The target was a bacterial response regulatory domain-containing protein, with the sequence: MKILVAEDEPLMLMAIEAKLRNEGFEVIGTQDGRQALKSLETIVPDLIITDILMPYTSGLELISIVKSNENKKIPIIVLSGLGQEDTVMEAFQLGADDFITKPFNPTELAVRVKRLLKIPPGQTKKSK

The starting design was a minibinder of 64 residues: GPLTPDQQLFLDVAVKRHQQEQAAGVVLTQRDVERYSDKFLRSFTLMERDRMRIRRLTVDAVLN

The site had two neighbouring parts. A helical stretch of the target offered a largely nonpolar surface made of P10, L11, M12, M14, A15 and A18, with the charged E9 and K19 at either end. Beside it, the target loop from K102 to N105 led into P106 and T107 in another helix. The binder met this site with its first helix (D6, L9, F10, V13, K16 and R17), its second helix (F40 and S43) and the loop that followed (F44 and T45).

All the structures and binding outcomes described here came from computational prediction, not from measurement. Each mutant carried one change to the parent sequence, meaning the best design at that point, and was compared with that parent.

## Mutant 1: T45->S

The change T45->S, in the binder's loop, was predicted to diminish binding. T45 had hydrogen-bonded to the backbone of target P103, and its own backbone had paired with that of target F104. Serine kept both bonds and also rested against F104, so the contacts did not explain the loss. The parent sequence kept T45.

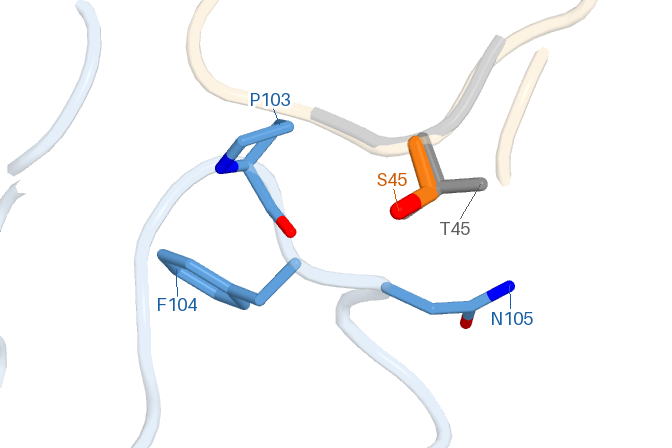
T45->S beside target P103, F104 and N105, with the old side chain in gray, the new one in orange and target residues in blue. These views use one predicted model apiece and draw its polar contacts as dashes; some don't hold up in repeat predictions, and the text doesn't count them.

## Mutant 2: F44->M

Predicted binding was greatly reduced by F44->M, in the same loop. The phenylalanine had nestled among target M12, F104 and P106, bridging the two parts of the site. With methionine, the binder could not be placed reliably on the target. Both residues are hydrophobic, which suggested that the broad, rigid shape of the ring mattered too. F44 stayed.

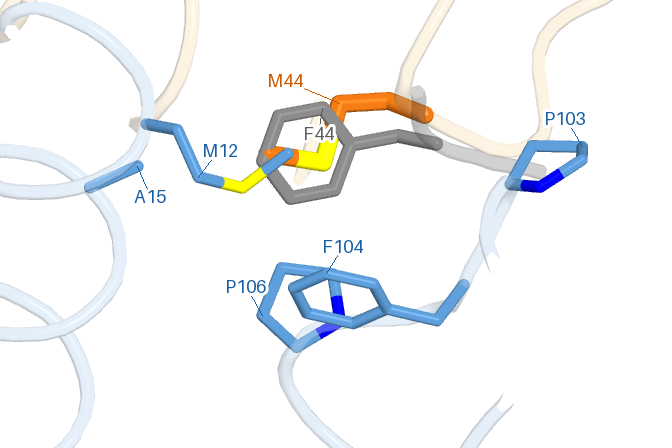
F44->M with target M12, A15, P103, F104 and P106.

## Mutant 3: R17->Y

In the binder's first helix, R17->Y was expected to enhance affinity. Arginine had lain against target P10, L11 and M14, and tyrosine met the same residues. Their nonpolar side chains offer nothing to a positive charge, so an aromatic ring probably suited the patch better. Y17 became part of the parent sequence.

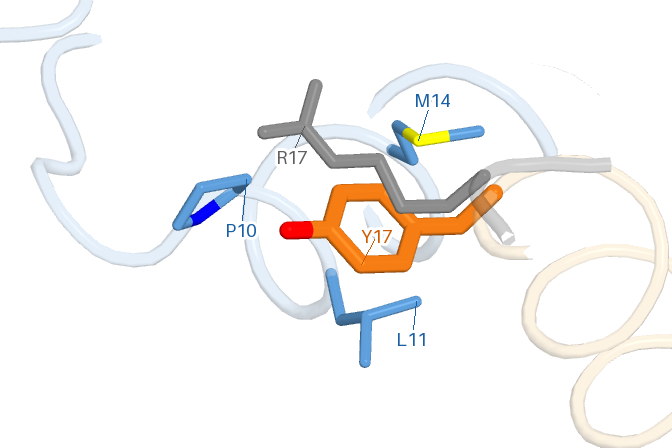
R17->Y with target P10, L11 and M14.

## Mutant 4: Y36->I

Predicted binding improved with Y36->I, in the binder's second helix. Tyrosine had only grazed target L11, and isoleucine did no more, so the contacts left the gain unexplained. An effect on the binder's own packing was one possibility. I36 was carried forward alongside Y17.

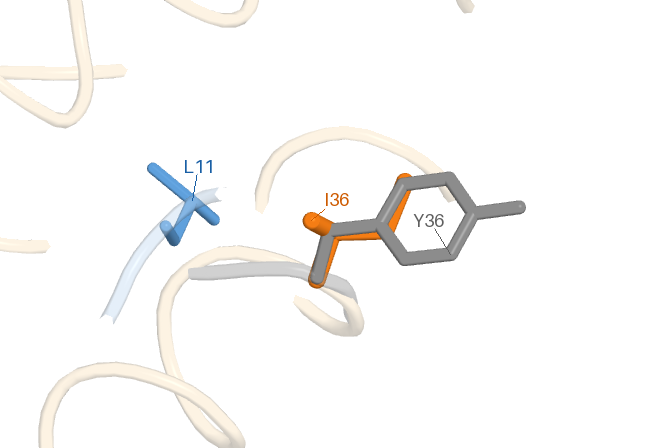
Y36->I near target L11.

## Mutant 5: L9->F

L9->F, in the first helix, was expected to reduce affinity. Phenylalanine covered target A15, A18 and K19, as leucine had in the parent sequence. One helical turn away, however, binder D6 lost its salt bridge to target K19, its contact with P106 and its hydrogen bond to T107. The larger ring may have shifted this end of the helix at its neighbour's expense. L9 was retained.

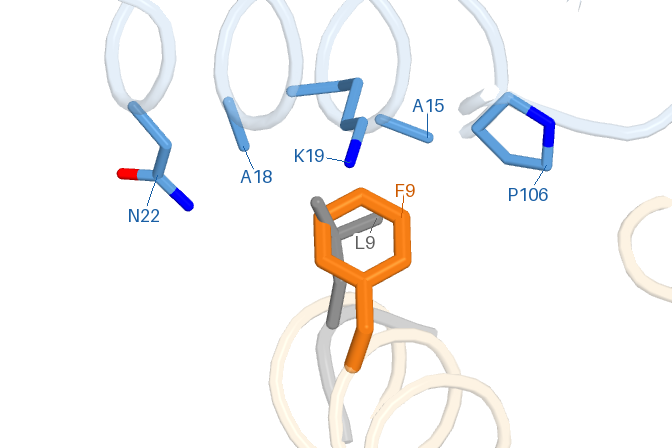
L9->F with target A15, A18, K19, N22 and P106.

## Mutant 6: R55->I

With R55->I, in the binder's third helix, predicted binding was essentially unchanged. Neither residue made lasting contact with the target, which probably explained why trading a charge for a hydrophobic group mattered so little. The parent sequence kept R55.

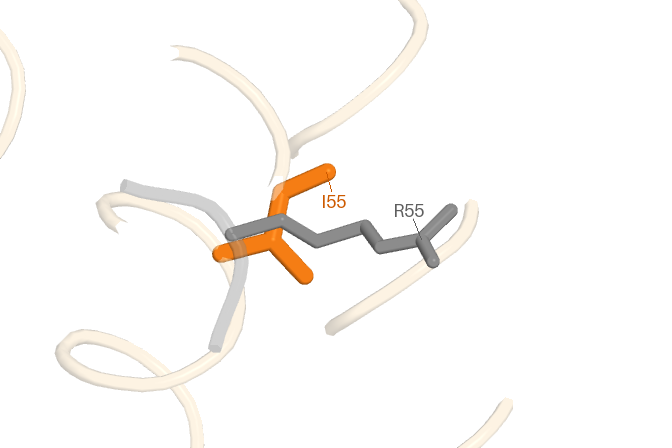
R55->I, with no target residue near enough to be drawn.

## Mutant 7: T45->I

The loop change T45->I was predicted to diminish binding sharply. In this parent, T45 made a main-chain hydrogen bond with target F104, whereas the mutant had no dependable bound arrangement. Isoleucine branches close to the backbone as threonine does, but it is larger and lacks the hydroxyl. Wholly nonpolar bulk may have been unwelcome here, although there were no new contacts to check that against. The change was dropped.

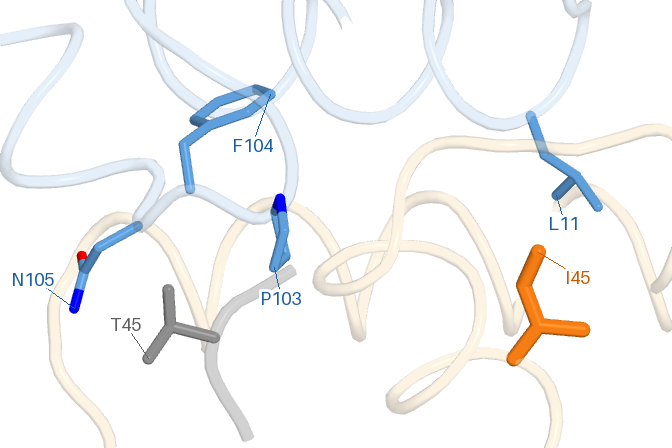
T45->I, laid onto the parent's pose, with target L11, P103, F104 and N105.

## Mutant 8: V13->W

V13->W, in the first helix, was expected to reduce affinity greatly. Valine had fitted against target M14 and A15. Tryptophan kept A15 but left M14, reaching instead to A18, K19 and P106. Binder D6 lost its hold on target K19, P106 and T107, and a new contact between binder K39 and target E9 did not compensate. The indole seemed too large for valine's space and probably intruded on that of D6. V13 stayed.

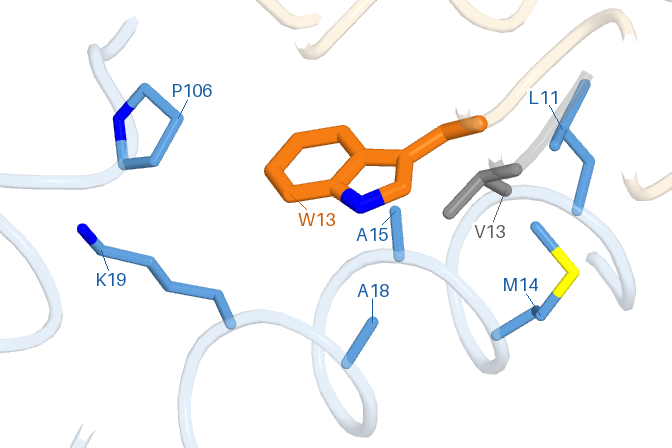
V13->W with target L11, M14, A15, A18, K19 and P106.

## Mutant 9: L9->K

Predicted binding was far lower with L9->K. Leucine had joined the first helix to target A15, A18 and K19, but with lysine no trustworthy model of the complex emerged. A positive charge at this position would face alanine methyl groups and another lysine, so poor solvation and repulsion were both plausible causes. The parent sequence kept L9.

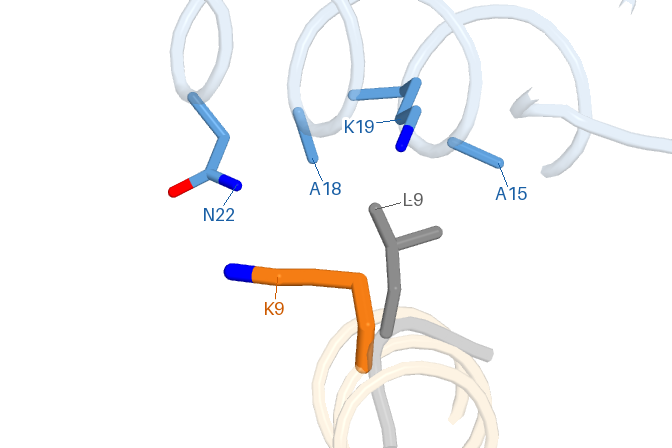
L9->K with target A15, A18, K19 and N22.

## Mutant 10: T45->K

T45->K left predicted binding about the same. Lysine preserved the loop's backbone hydrogen bond with target F104, leaned against P103 and F104, and formed a salt bridge with target E108. Exposed salt bridges often yield little, because water competes for both charges and a flexible side chain must be held still. Those costs may have cancelled the added contacts, and T45 remained in the parent sequence.

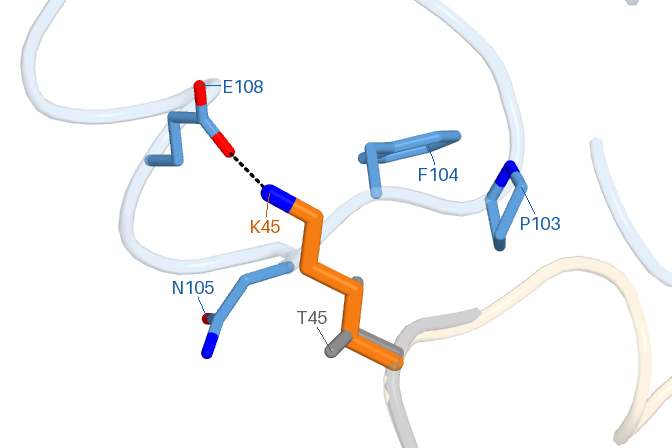
T45->K with target P103, F104, N105 and E108.

## Mutant 11: D6->W

Near the start of the first helix, D6->W was predicted to diminish binding severely. Aspartate had formed a salt bridge with target K19, touched P106 and hydrogen-bonded to T107. Tryptophan retained only the P106 contact. This edge of the site appeared to need a compact polar partner, for which extra hydrophobic surface was no substitute. D6 was kept.

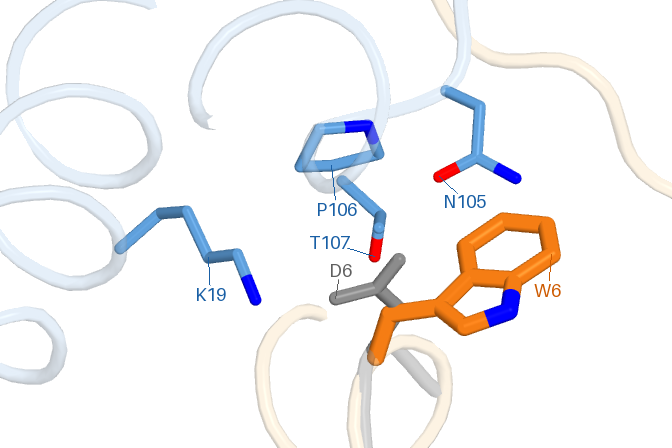
D6->W with target K19, N105, P106 and T107.

## Mutant 12: K39->G

K39->G, in the second helix, was expected to leave affinity roughly unchanged. Lysine had formed a salt bridge with target E9 in the parent's model, while glycine had no persistent contact. That peripheral ion pair had not appeared consistently in the parent and probably contributed little. The change was not carried forward.

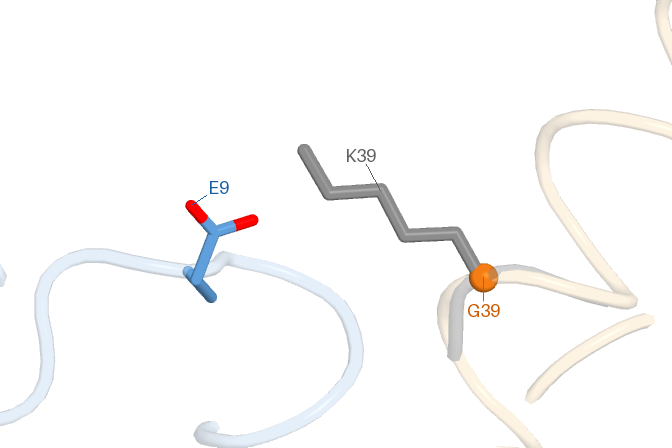
K39->G near target E9.

## Mutant 13: F10->L

F10->L, in the first helix, was predicted to boost binding. Phenylalanine had pressed against target P106, whereas leucine only brushed A15 and P106. Lighter contact did not in itself account for the gain. Leucine favours helices and takes up less room, so it may have steadied the helix or let its neighbours settle. L10 joined Y17 and I36 in the parent sequence.

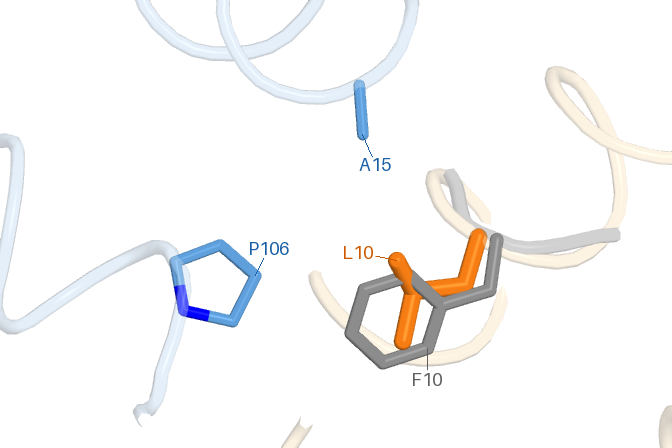
F10->L with target A15 and P106.

## Mutant 14: D6->N

Predicted binding held about steady with D6->N. Aspartate had paired with the charge of target K19, touched P106, and hydrogen-bonded to both the side chain and backbone of T107. Asparagine gave up the salt bridge but stayed against P106 and hydrogen-bonded to target K19, N105 and T107. Set beside the tryptophan mutant, this suggested that size and hydrogen bonding mattered more than charge. The parent sequence retained D6.

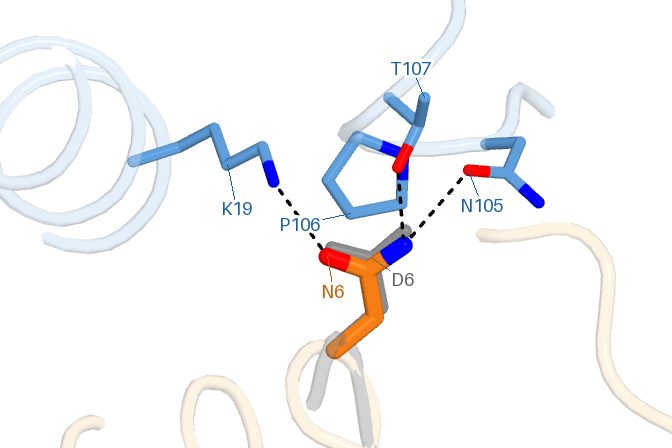
D6->N with target K19, N105, P106 and T107.

## Mutant 15: F44->L

In the binder's loop, F44->L was expected to reduce affinity. Leucine reached the same target residues as phenylalanine, M12, F104 and P106, and binder F40 gained a contact with M12. A smaller side chain can touch the same partners while filling the space between them less well. The loss was milder than with methionine, but both results pointed to a preference for the aromatic ring. F44 was kept.

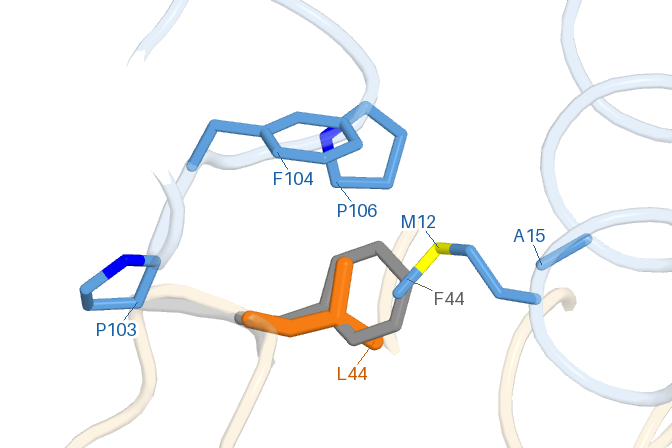
F44->L with target M12, A15, P103, F104 and P106.

## Mutant 16: S43->V

Predicted binding was reduced by S43->V, at the end of the second helix. Valine maintained serine's main-chain hydrogen bond with target F104 and added contacts with M12 and K102, while binder T45 gained a hydrogen bond to the F104 backbone. These contacts gave no reason for the decline. Valine's branched side chain is often awkward in a helix and may have strained the approach to the loop. S43 stayed.

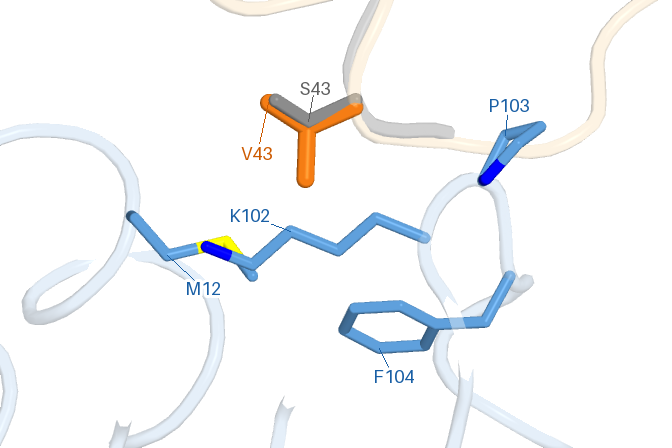
S43->V with target M12, K102, P103 and F104.

## Mutant 17: V13->L

V13->L was predicted to diminish binding greatly. Leucine kept valine's contacts with target M14 and A15 and extended to A18, but binder L9 lost both A15 and A18. A salt bridge from binder K39 to target E9 and a contact from binder F44 to target A15 did not offset this. As with tryptophan, a larger residue at position 13 seemed to displace a neighbour on the first helix. V13 was retained.

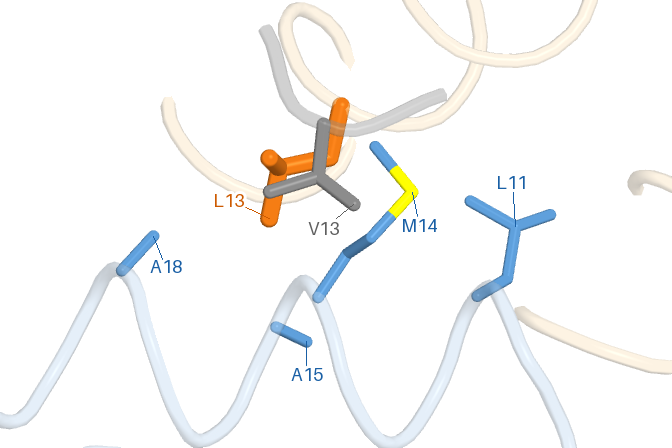
V13->L with target L11, M14, A15 and A18.

## The resulting design

The best design combined F10->L, R17->Y and Y36->I. Its interface was modelled with confidence, and its predicted binding was greatly improved over that of the starting design.

Its sequence was: GPLTPDQQLLLDVAVKYHQQEQAAGVVLTQRDVERISDKFLRSFTLMERDRMRIRRLTVDAVLN

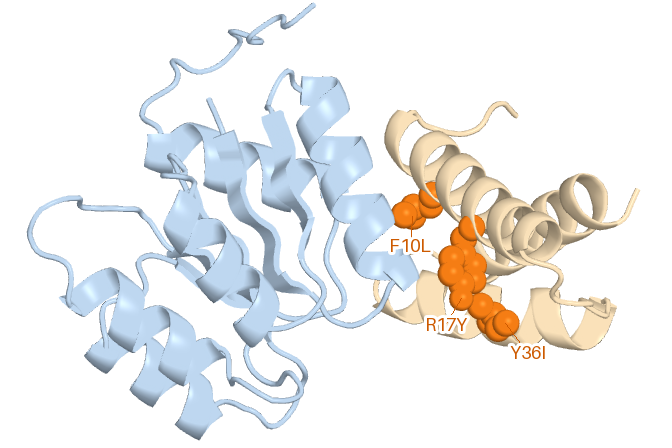
The whole final complex, with the target in pale blue, the binder in pale orange and the side chains that differ from the start as orange spheres.

## What the target wanted

The predictions favoured a closely fitted, mostly nonpolar face against the target helix running from P10 to K19. On the binder, this meant leucine at position 9, a small valine at 13 and tyrosine in preference to arginine at 17. Binder K16 and F40 also lay against this helix but were never varied. Leucine at 10 and isoleucine at 36 were preferred to the original aromatics, despite having little contact with the target.

At the target loop, the predictions favoured backbone hydrogen bonds from binder S43 and T45 to target F104, with the ring of binder F44 set among target M12, F104 and P106. Position 45 accepted lysine about as well as threonine. Binder position 6 called for a compact hydrogen-bonding residue, aspartate or asparagine, facing target K19 and T107.

The changes to avoid in the binder, on these predictions, were extra bulk at 6, 9 or 13, a positive charge at 9, loss of the ring at 44, valine at 43, and serine or isoleucine at 45. Added contacts alone were a poor guide: the favoured side chains suited their own patch of the target while leaving their neighbours' interactions intact.